The surface that this minibinder covered on its target, a bacterial EthD domain-containing protein, was mostly helical, with a little strand alongside. Lysines ran across it, among nonpolar patches of leucine, alanine, methionine and glycine.

Target sequence: MYKLVAIYRPPEDEAAFDDHYFNVHARLMARVPGYKRIEVSKVTRHLFGDPQVYLMFEMWFEDKDALKAALKSPENAEAGKDLMGFAKDIVSVFTVDVVETIEQGG

Starting binder: SPASNASAEDVRELLREIEEIAESAKGMGEDGRYAERFYRFARRQAEEELRIAAKLGPNGQKQLDGAYAVAKYIKQIILFILDD

A model of the two together, with the target as the first chain:
């Protein structure tokens, strides 16, 4: 499985950031084709280390080719343009290859 | 901020790097065509920001930093697409 991940440092105005993110940006991302799952998570407490993260976006794809197709899509181009308009100073975006999954079970 | 204090020359150099990548990808089918389209998009966006920044003089630093950030993002997407 591959992932597209975005993490956000704390914005100067959290209410304004949340309003734009959830009413505009998240809706653009939802239109990107080929994903299996999207999770958007707010960080509740920093236990240790740096960087400080306010919000984390994760988008799962079956494989690298599905992620490539999503990144090539016009929907992703529109979402990327929006991202740079409101979050370029606080966002980090990266791809992930899920190399190990461990489940607790019997 | 990783994109802070970009110069107009930094933006143009980054565009030249993207152009070279797109040129080297010609003939790679769909991925090569994507790289060419995204280079043209990056160039158009960056040239507009450079034009605005030139008019604003010292007040154009935000435009320069934004242009650099967008171009860098596009470069990394292209490199990921071209990577087997």
């Amino acid at each position: 499985m591959y992932k597209l991940v975005a993490i956000y440092r704390p914005p100067e105005d959290e209410a304004a950031f949340d309003d734009h993110y959830f009413n505009v940006h998240a809706r653009l991302m939802a239109r990107v084709p080929g994903y299996k799952r999207i999770e958007v998570s707010k960080v509740t407490r920093h236990l240790f280390g740096d960087p400080q993260v306010y919000l984390m976006f994760e988008m799962w794809f079956e494989d690298k080719d599905a992620l490539k197709a999503a990144l090539k899509s016009p929907e992703n181009a529109e979402a990327g343009k929006d991202l740079m308009g409101f979050a370029k100073d606080i966002v980090s975006v990266f791809t992930v290859d899920v190399v190990e999954t461990i489940e607790q079970g019997g | 901020s990783p994109a802070s204090n970009a110069s107009a020359e930094d933006v143009r150099e980054l565009l030249r790097e993207i152009e070279e990548i797109a040129e080297s990808a010609k003939g790679m089918g769909e991925d090569g065509r994507y790289a060419e389209r995204f280079y043209r998009f990056a160039r158009r966006q960056a040239e507009e920001e450079l034009r605005i920044a030139a008019k604003l003089g010292p007040n154009g630093q935000k435009q320069l930093d934004g242009a650099y950030a967008v171009a860098k993002y596009i470069k990394q997407i292209i490199l990921f697409i071209l990577d087997d």

All structures and outcomes here were computed, and none was checked by experiment.

At the start, the binder's second helix met target Lys72, with Glu30 and Asp31 forming salt bridges and Tyr34 lying against it. On the third helix, Val70 and Tyr73 covered target Met84, while Phe80, Ile81 and Asp83 met the target's Lys64 to Lys72 stretch. Each variant was made from the best design so far and compared with it, and all mutations were in the binder.

The Gln45→Val + Gly66→Phe form of the binder was predicted to grip the target far more tightly. Gln45, on the second helix, had lacked a lasting contact, and Gly66, on the third, had only grazed target Lys88. Now Val45 rested on target Lys81, and Phe66 covered target Lys81, Met84 and Gly85. A glycine leaves room on a helix surface, and the neighbouring methionine and lysine stem plausibly gave the ring a nonpolar bed. The binder also shifted, bringing Asp31 to target Lys68, Phe38 to target Lys72 and Phe41 to target Ala77, while Asp83 lost its contacts. Both mutations were carried forward, their separate shares unknown.

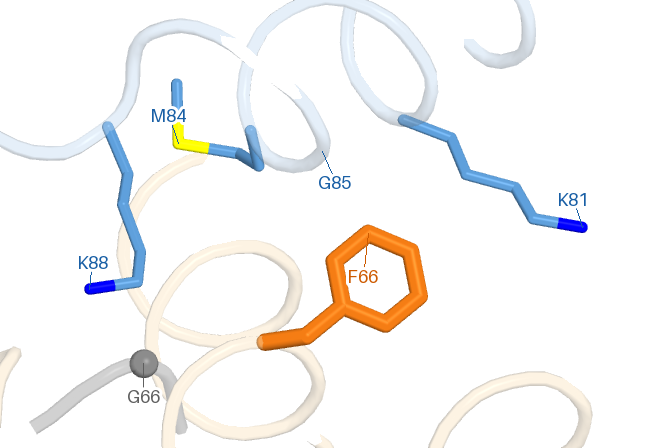
Gly66→Phe near target Lys81, Met84, Gly85 and Lys88, with the old residue in gray, the new in orange and the target's in blue. Dashes in these pictures mark polar contacts in a single prediction; only those that persist from model to model count as bonds in the text.

Introduced into the best design so far, Asp31→Pro produced a loss in predicted binding. Asp31 had formed salt bridges with target Lys68 and Lys72, whereas proline held on to nothing. Binder Glu30 picked up target Lys72, but Ile81 lost its backbone hydrogen bond to target Lys68. The missing charge was a likely cause, though proline may also have disturbed the second helix. Asp31 stayed.

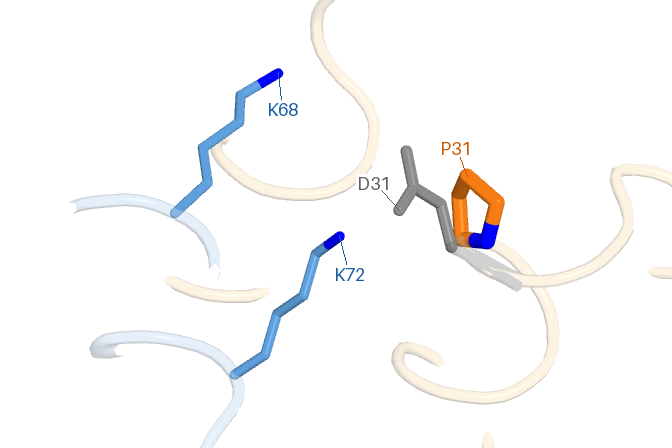
Asp31→Pro beside target Lys68 and Lys72.

Carrying Tyr34→Lys + Phe66→Arg, the binder was expected to attach far less firmly. Tyr34 had leaned on target Lys72, and Phe66 on the patch around target Met84. The variant could not be placed reliably, so its contacts were unknown. Trading rings for positive charges opposite a lysine-rich surface probably cost packing and added repulsion. The pair was dropped.

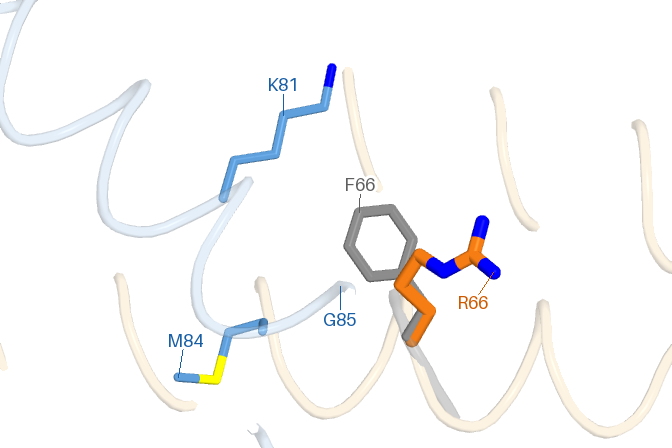
Phe66→Arg with target Lys81, Met84 and Gly85, the variant overlaid on the earlier design's pose.

Next came Tyr34→Trp, and modelled affinity improved. Like the tyrosine, the tryptophan lay against target Lys72, and its broader ring may have fitted the lysine's carbon chain differently. Elsewhere, binder Ile81 gained contact with target Leu71, while Asp31 and Phe80 let go of target Lys68. These mixed changes offered no clear explanation. Trp34 was carried forward.

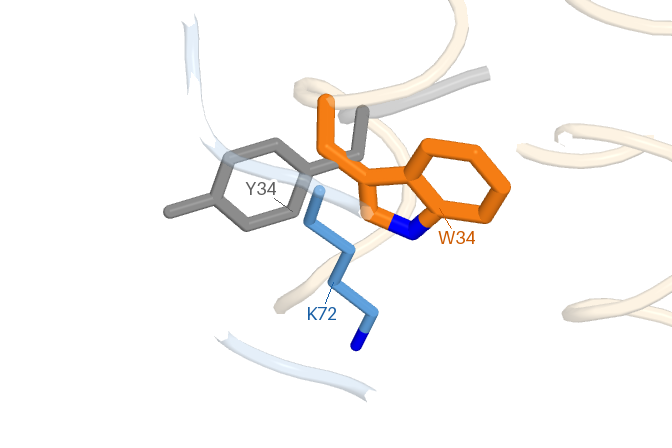
Tyr34→Trp beside target Lys72.

Predicted affinity after Ala69→Trp was greatly reduced. Ala69, on the third helix, had sat against target Met84 and Lys88, and tryptophan kept only the methionine. The binder moved, so that Phe80 gained contacts around target Leu67, but Phe38 and Phe41 came away from target Ala77, and Phe38 from target Lys72 too. The space apparently could not take so large a ring without displacing the second helix. Ala69 stayed.

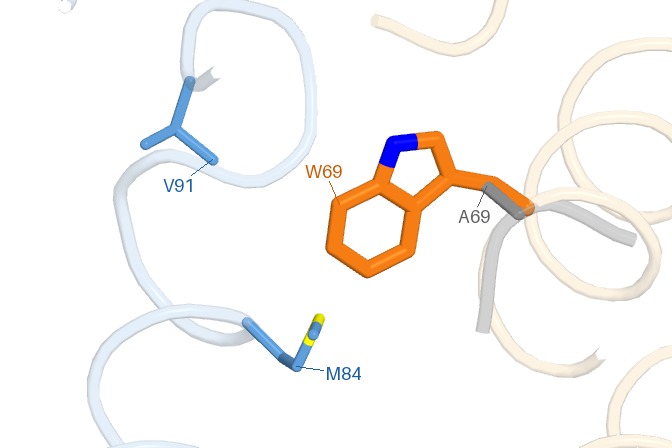
Ala69→Trp near target Met84 and Val91, the old binder overlaid on the new pose.

The model estimated that Trp34→Ala + Asp83→Glu boosted binding. Alanine still reached target Lys72, and neither acid at binder position 83 had a stable partner. Asp31 and Phe80 recovered their contacts with target Lys68, while Ile81 left target Leu71. A ring at position 34 was evidently dispensable, and the restored salt bridge may have helped, but neither mutation was tested alone. Both were kept.

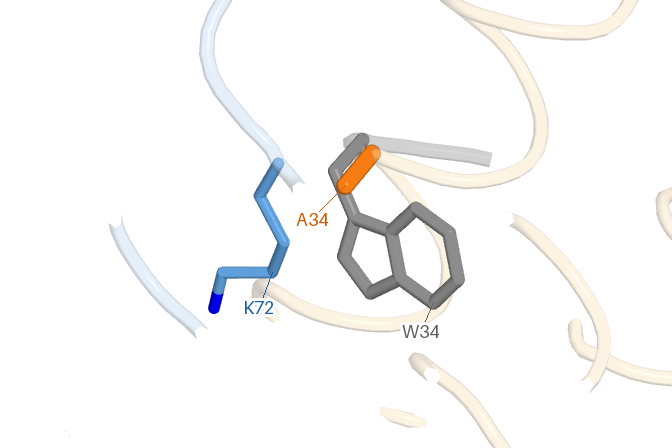
Trp34→Ala beside target Lys72.

The Val45→Asp + Phe80→Asp form gripped the target less tightly in the prediction. Asp45 kept valine's contact with target Lys81 and added a salt bridge to it. Phe80, however, had lain on target Lys68 and Leu71, and Asp80 scarcely reached the leucine. A short, charged side chain is a poor cover for leucine, which probably outweighed the new ion pair. Neither mutation was kept.

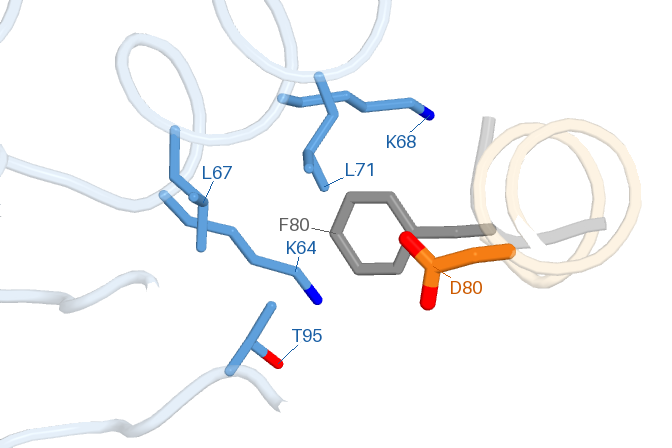
Phe80→Asp among target Lys64, Leu67, Lys68, Leu71 and Thr95.

Added to the best design so far, Ala69→Val + Ile81→Trp produced little net change in computed binding. Valine touched target Met84 and Lys88, as alanine had. Trp81 gave up the backbone hydrogen bond to target Lys68 but spread over target Lys68, Leu71 and Lys72, and binder Ile77 also reached that leucine. Modest growth at position 69 seemed tolerable, at least in this pairing. The variant was not adopted.

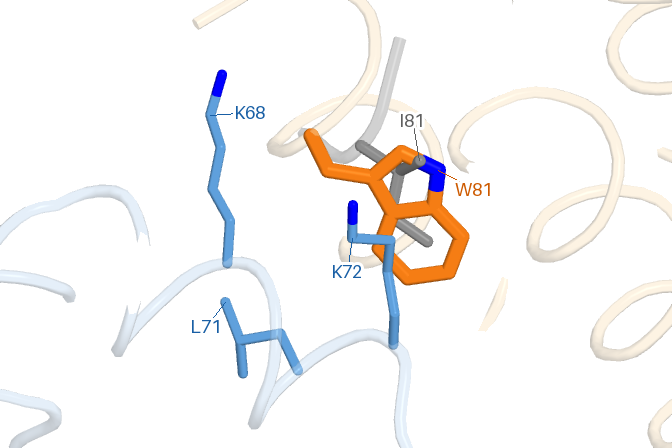
Ile81→Trp with target Lys68, Leu71 and Lys72.

With Ser1→Asn + Pro58→Glu, the binder was expected to attach about as firmly as before. Ser1, in the terminal loop, had hydrogen-bonded to target Asp89, and asparagine did not. Position 58, on the third helix, had no lasting target contact in either form. An exposed bond from a mobile chain end is often worth little, which would fit here. Neither mutation was retained.

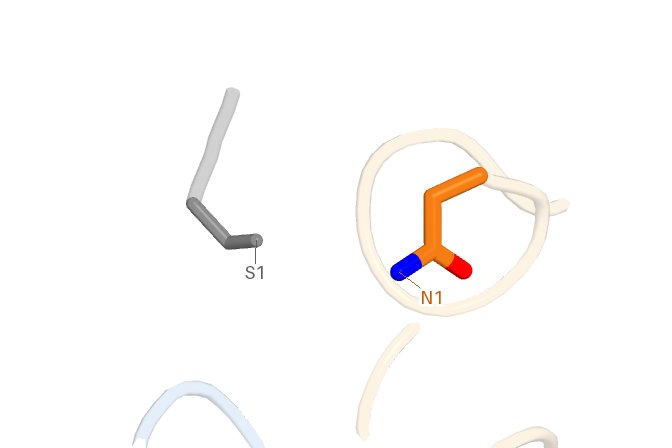
Ser1→Asn, the old binder overlaid on the new pose, with no target residue near enough to draw.

Ile81→Gln followed, and predicted affinity worsened. Glutamine still touched target Lys72, but the backbone hydrogen bond to target Lys68 disappeared. So did the salt bridges from Asp31 to target Lys68 and from Asp84 to target Lys64. New contacts from binder Ile77, Phe80 and Glu83 apparently did not compensate. Glutamine may have seated this end of the helix less well than the branched, nonpolar isoleucine, which stayed.

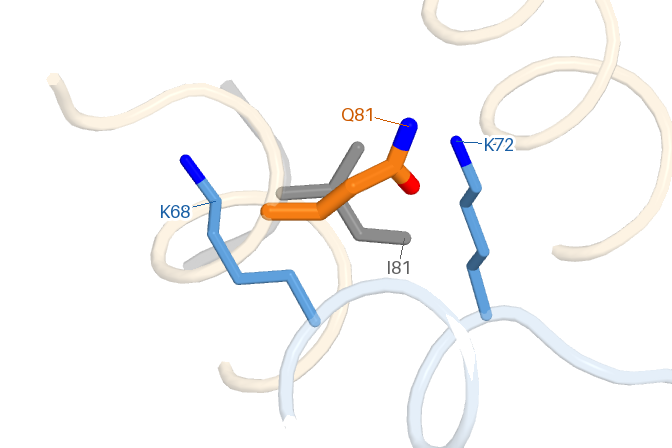
Ile81→Gln beside target Lys68 and Lys72.

Computed affinity after Ala69→Gln + Val70→Met fell sharply. Gln69 kept target Lys88 but lost target Met84, while Met70 added target Gly80 to the Lys81 and Met84 that valine had touched. Binder Phe66 came off target Lys81 and Phe41 off target Glu78, despite gains for Phe80 and Glu83 further along. The longer side chains probably crowded a closely fitted region, though either could have been responsible. Both were discarded.

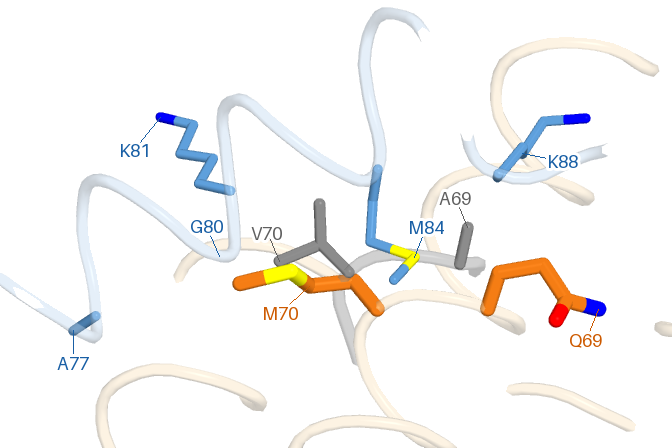
Ala69→Gln + Val70→Met with target Ala77, Gly80, Lys81, Met84 and Lys88.

By the model's estimate, Phe66→Asp greatly diminished binding. The ring's packing on target Lys81, Met84 and Gly85 gave way to a salt bridge with target Lys88. Binder Lys62 found the backbone of target Gly85, but also came close to the like charge of target Lys88. As a lone mutation, this was the clearest evidence that position 66 mattered, and it suggested that covering the patch was worth more than pairing with a nearby charge. Phe66 stayed.

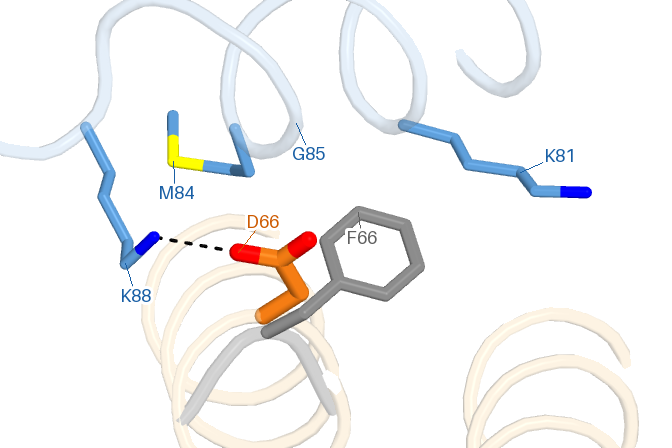
Phe66→Asp with target Lys81, Met84, Gly85 and Lys88.

The Ser1→Arg + Asp65→Thr form was predicted to hold the target about as tightly. Arginine lost serine's hydrogen bond to target Asp89. On the third helix, Thr65 settled against target Lys88, which aspartate had only brushed. Both contacts seemed peripheral, although small opposing effects could have cancelled. The variant was set aside.

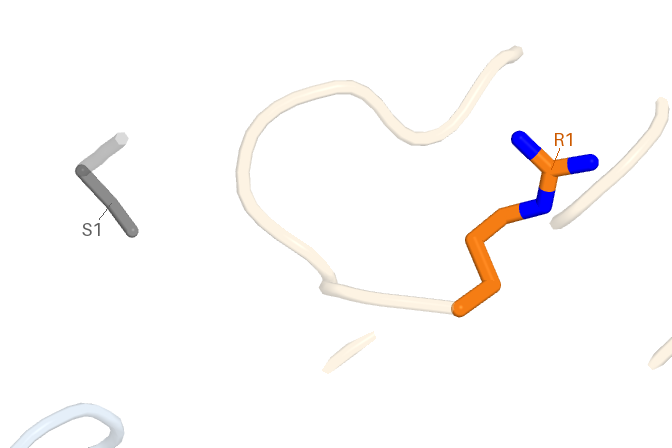
Ser1→Arg, the old binder overlaid on the new pose, with no target residue within drawing range.

Put into the best design so far, Ser1→His + Ile81→Gln produced a loss in modelled binding. Histidine also lacked the bond to target Asp89. Gln81 again kept target Lys72 without the backbone bond to target Lys68, and binder Asp31 and Asp84 lost the same salt bridges as with Ile81→Gln alone. That resemblance pointed to the glutamine as the cause. Neither mutation was kept.

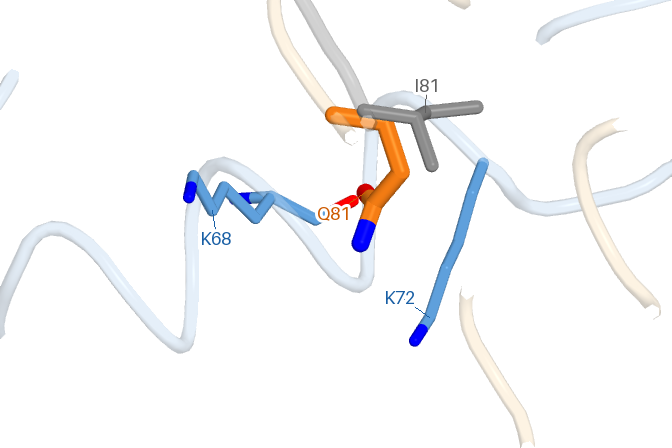
Ile81→Gln with target Lys68 and Lys72.

Bearing Asp31→Tyr + Tyr73→Phe, the binder was expected to attach much less firmly. Asp31 had paired with target Lys68 and Lys72, and Tyr73 had lain across target Gly80, Met84 and Val93. No trustworthy arrangement emerged for the variant. Losing the acid would fit the earlier proline result, but the added bulk or the missing hydroxyl at position 73 could also have mattered. The pair was dropped.

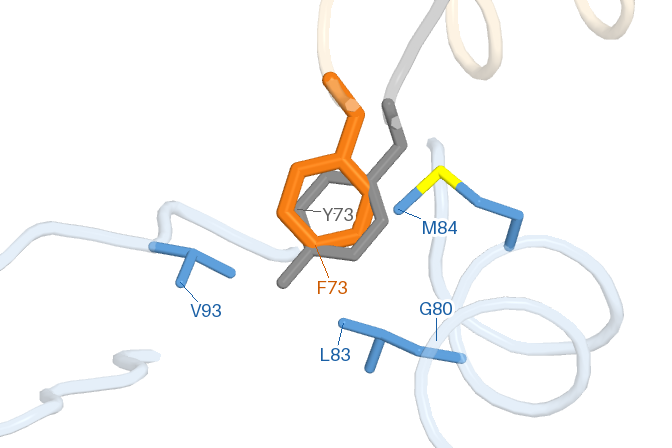
Tyr73→Phe among target Gly80, Leu83, Met84 and Val93.

With Phe38→Trp + Phe66→Ile, predicted affinity worsened greatly. Phe38 had touched target Lys72, Ser73 and Ala77, whereas tryptophan hydrogen-bonded to the backbone of target Leu71. Ile66 left the patch around target Met84 for target Lys88 and Asp89. The whole binder shifted, with Phe41 moving from target Ala77 and Glu78 to Met84, and Asp31 losing target Lys68. Extra bulk at position 38, the loss of the flat ring at 66, or both may have driven this, and new polar contacts from binder Arg37 and Glu49 did not rescue it. Neither mutation was retained.

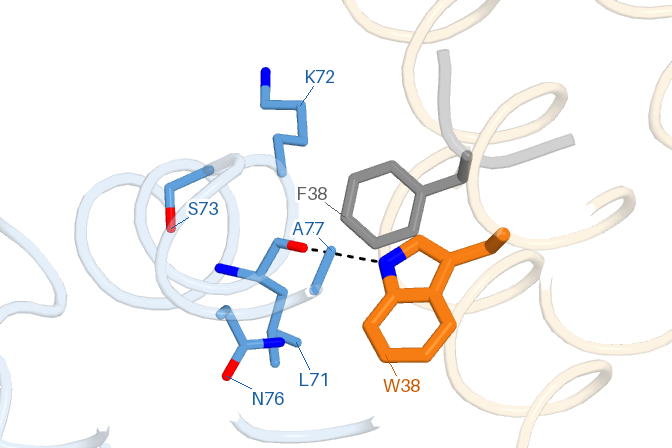
Phe38→Trp with target Leu71, Lys72, Ser73, Asn76 and Ala77.

Modelled affinity after Phe38→Leu + Asp84→Asn improved. Leucine gave up the ring's packing and only skimmed target Leu71 and Ala77. At the binder's tail, Asn84 rested against target Lys64 where aspartate had made a salt bridge. These thinner contacts did not explain the gain. Binder Ile77 did reach target Leu71, so a smaller residue at position 38 may have let the third helix settle closer. Both mutations were carried forward.

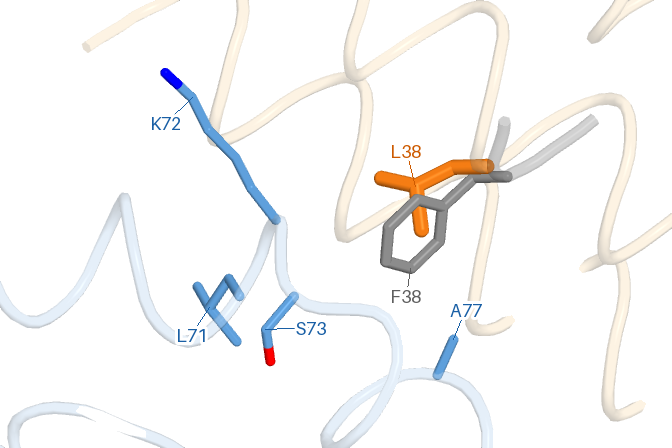
Phe38→Leu with target Leu71, Lys72, Ser73 and Ala77.

The model estimated that Ile77→Met + Ile81→Ser left binding about the same. Methionine kept isoleucine's contact with target Leu71. Ser81 still touched target Lys72, but target Lys68 lost both the backbone bond from this position and its salt bridge with binder Asp31. New packing by binder Leu38, Ile74 and Phe80, on target Lys72, Ala77 and Lys64 respectively, may have compensated. Losing those bonds was therefore not always costly. The variant was not adopted.

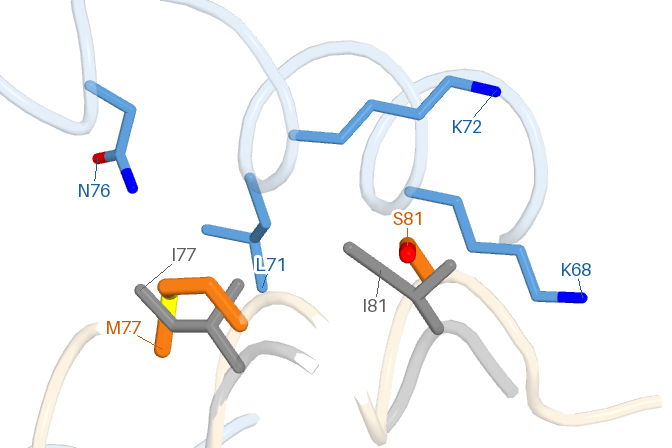
Ile77→Met + Ile81→Ser with target Lys68, Leu71, Lys72 and Asn76.

The Asp65→Tyr + Ile81→Glu form was predicted to grip less tightly. Where Asp65 had hardly met the target, tyrosine lay on target Lys88 and Asp89 and hydrogen-bonded to the latter. Glu81 kept isoleucine's contacts and added a salt bridge to target Lys72. Binder Asp31, however, lost its bridges to target Lys68 and Lys72. The new acid may have competed with it, though the tyrosine's part could not be separated. Both were discarded.

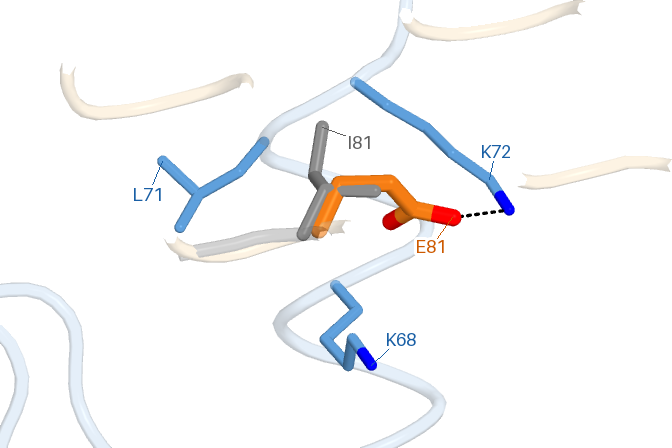
Ile81→Glu with target Lys68, Leu71 and Lys72.

The best design overall was the one reached with Phe38→Leu + Asp84→Asn. It differed from the start by Tyr34→Ala + Phe38→Leu + Gln45→Val + Gly66→Phe + Asp83→Glu + Asp84→Asn, and it was predicted to bind far better, with a confidently modelled interface.

Final binder: SPASNASAEDVRELLREIEEIAESAKGMGEDGRAAERLYRFARRVAEEELRIAAKLGPNGQKQLDFAYAVAKYIKQIILFILEN

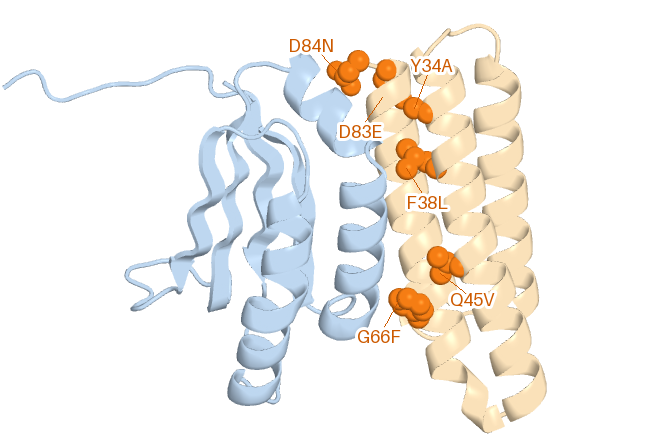
The whole final complex, with the target in pale blue, the binder in pale orange and side chains that differ from the start as orange spheres.

Taken together, the predictions favored nonpolar cover for target Lys81, Met84 and Gly85. Binder Phe66 had the strongest support, surrounded by Val45, Val70, Tyr73 and a small residue, alanine or perhaps valine, at position 69. Phe41 extended the cover to target Ala77 and Glu78, while Ile77, Phe80 and Ile81 held the region around target Leu71. The charge that seemed most useful was binder Asp31, between target Lys68 and Lys72. Binder positions 34 and 38 did well with alanine and leucine, although each arrived with another mutation.

The predictions went against a charged residue at binder position 66, a bulky one at 69, glutamine at 81 and the removal of Asp31, and less certainly against an acid in place of Phe80. Despite the target's many lysines, every variant whose newly introduced acid bridged to one was predicted to bind worse, and each had also given up aromatic packing or the Asp31 salt bridges.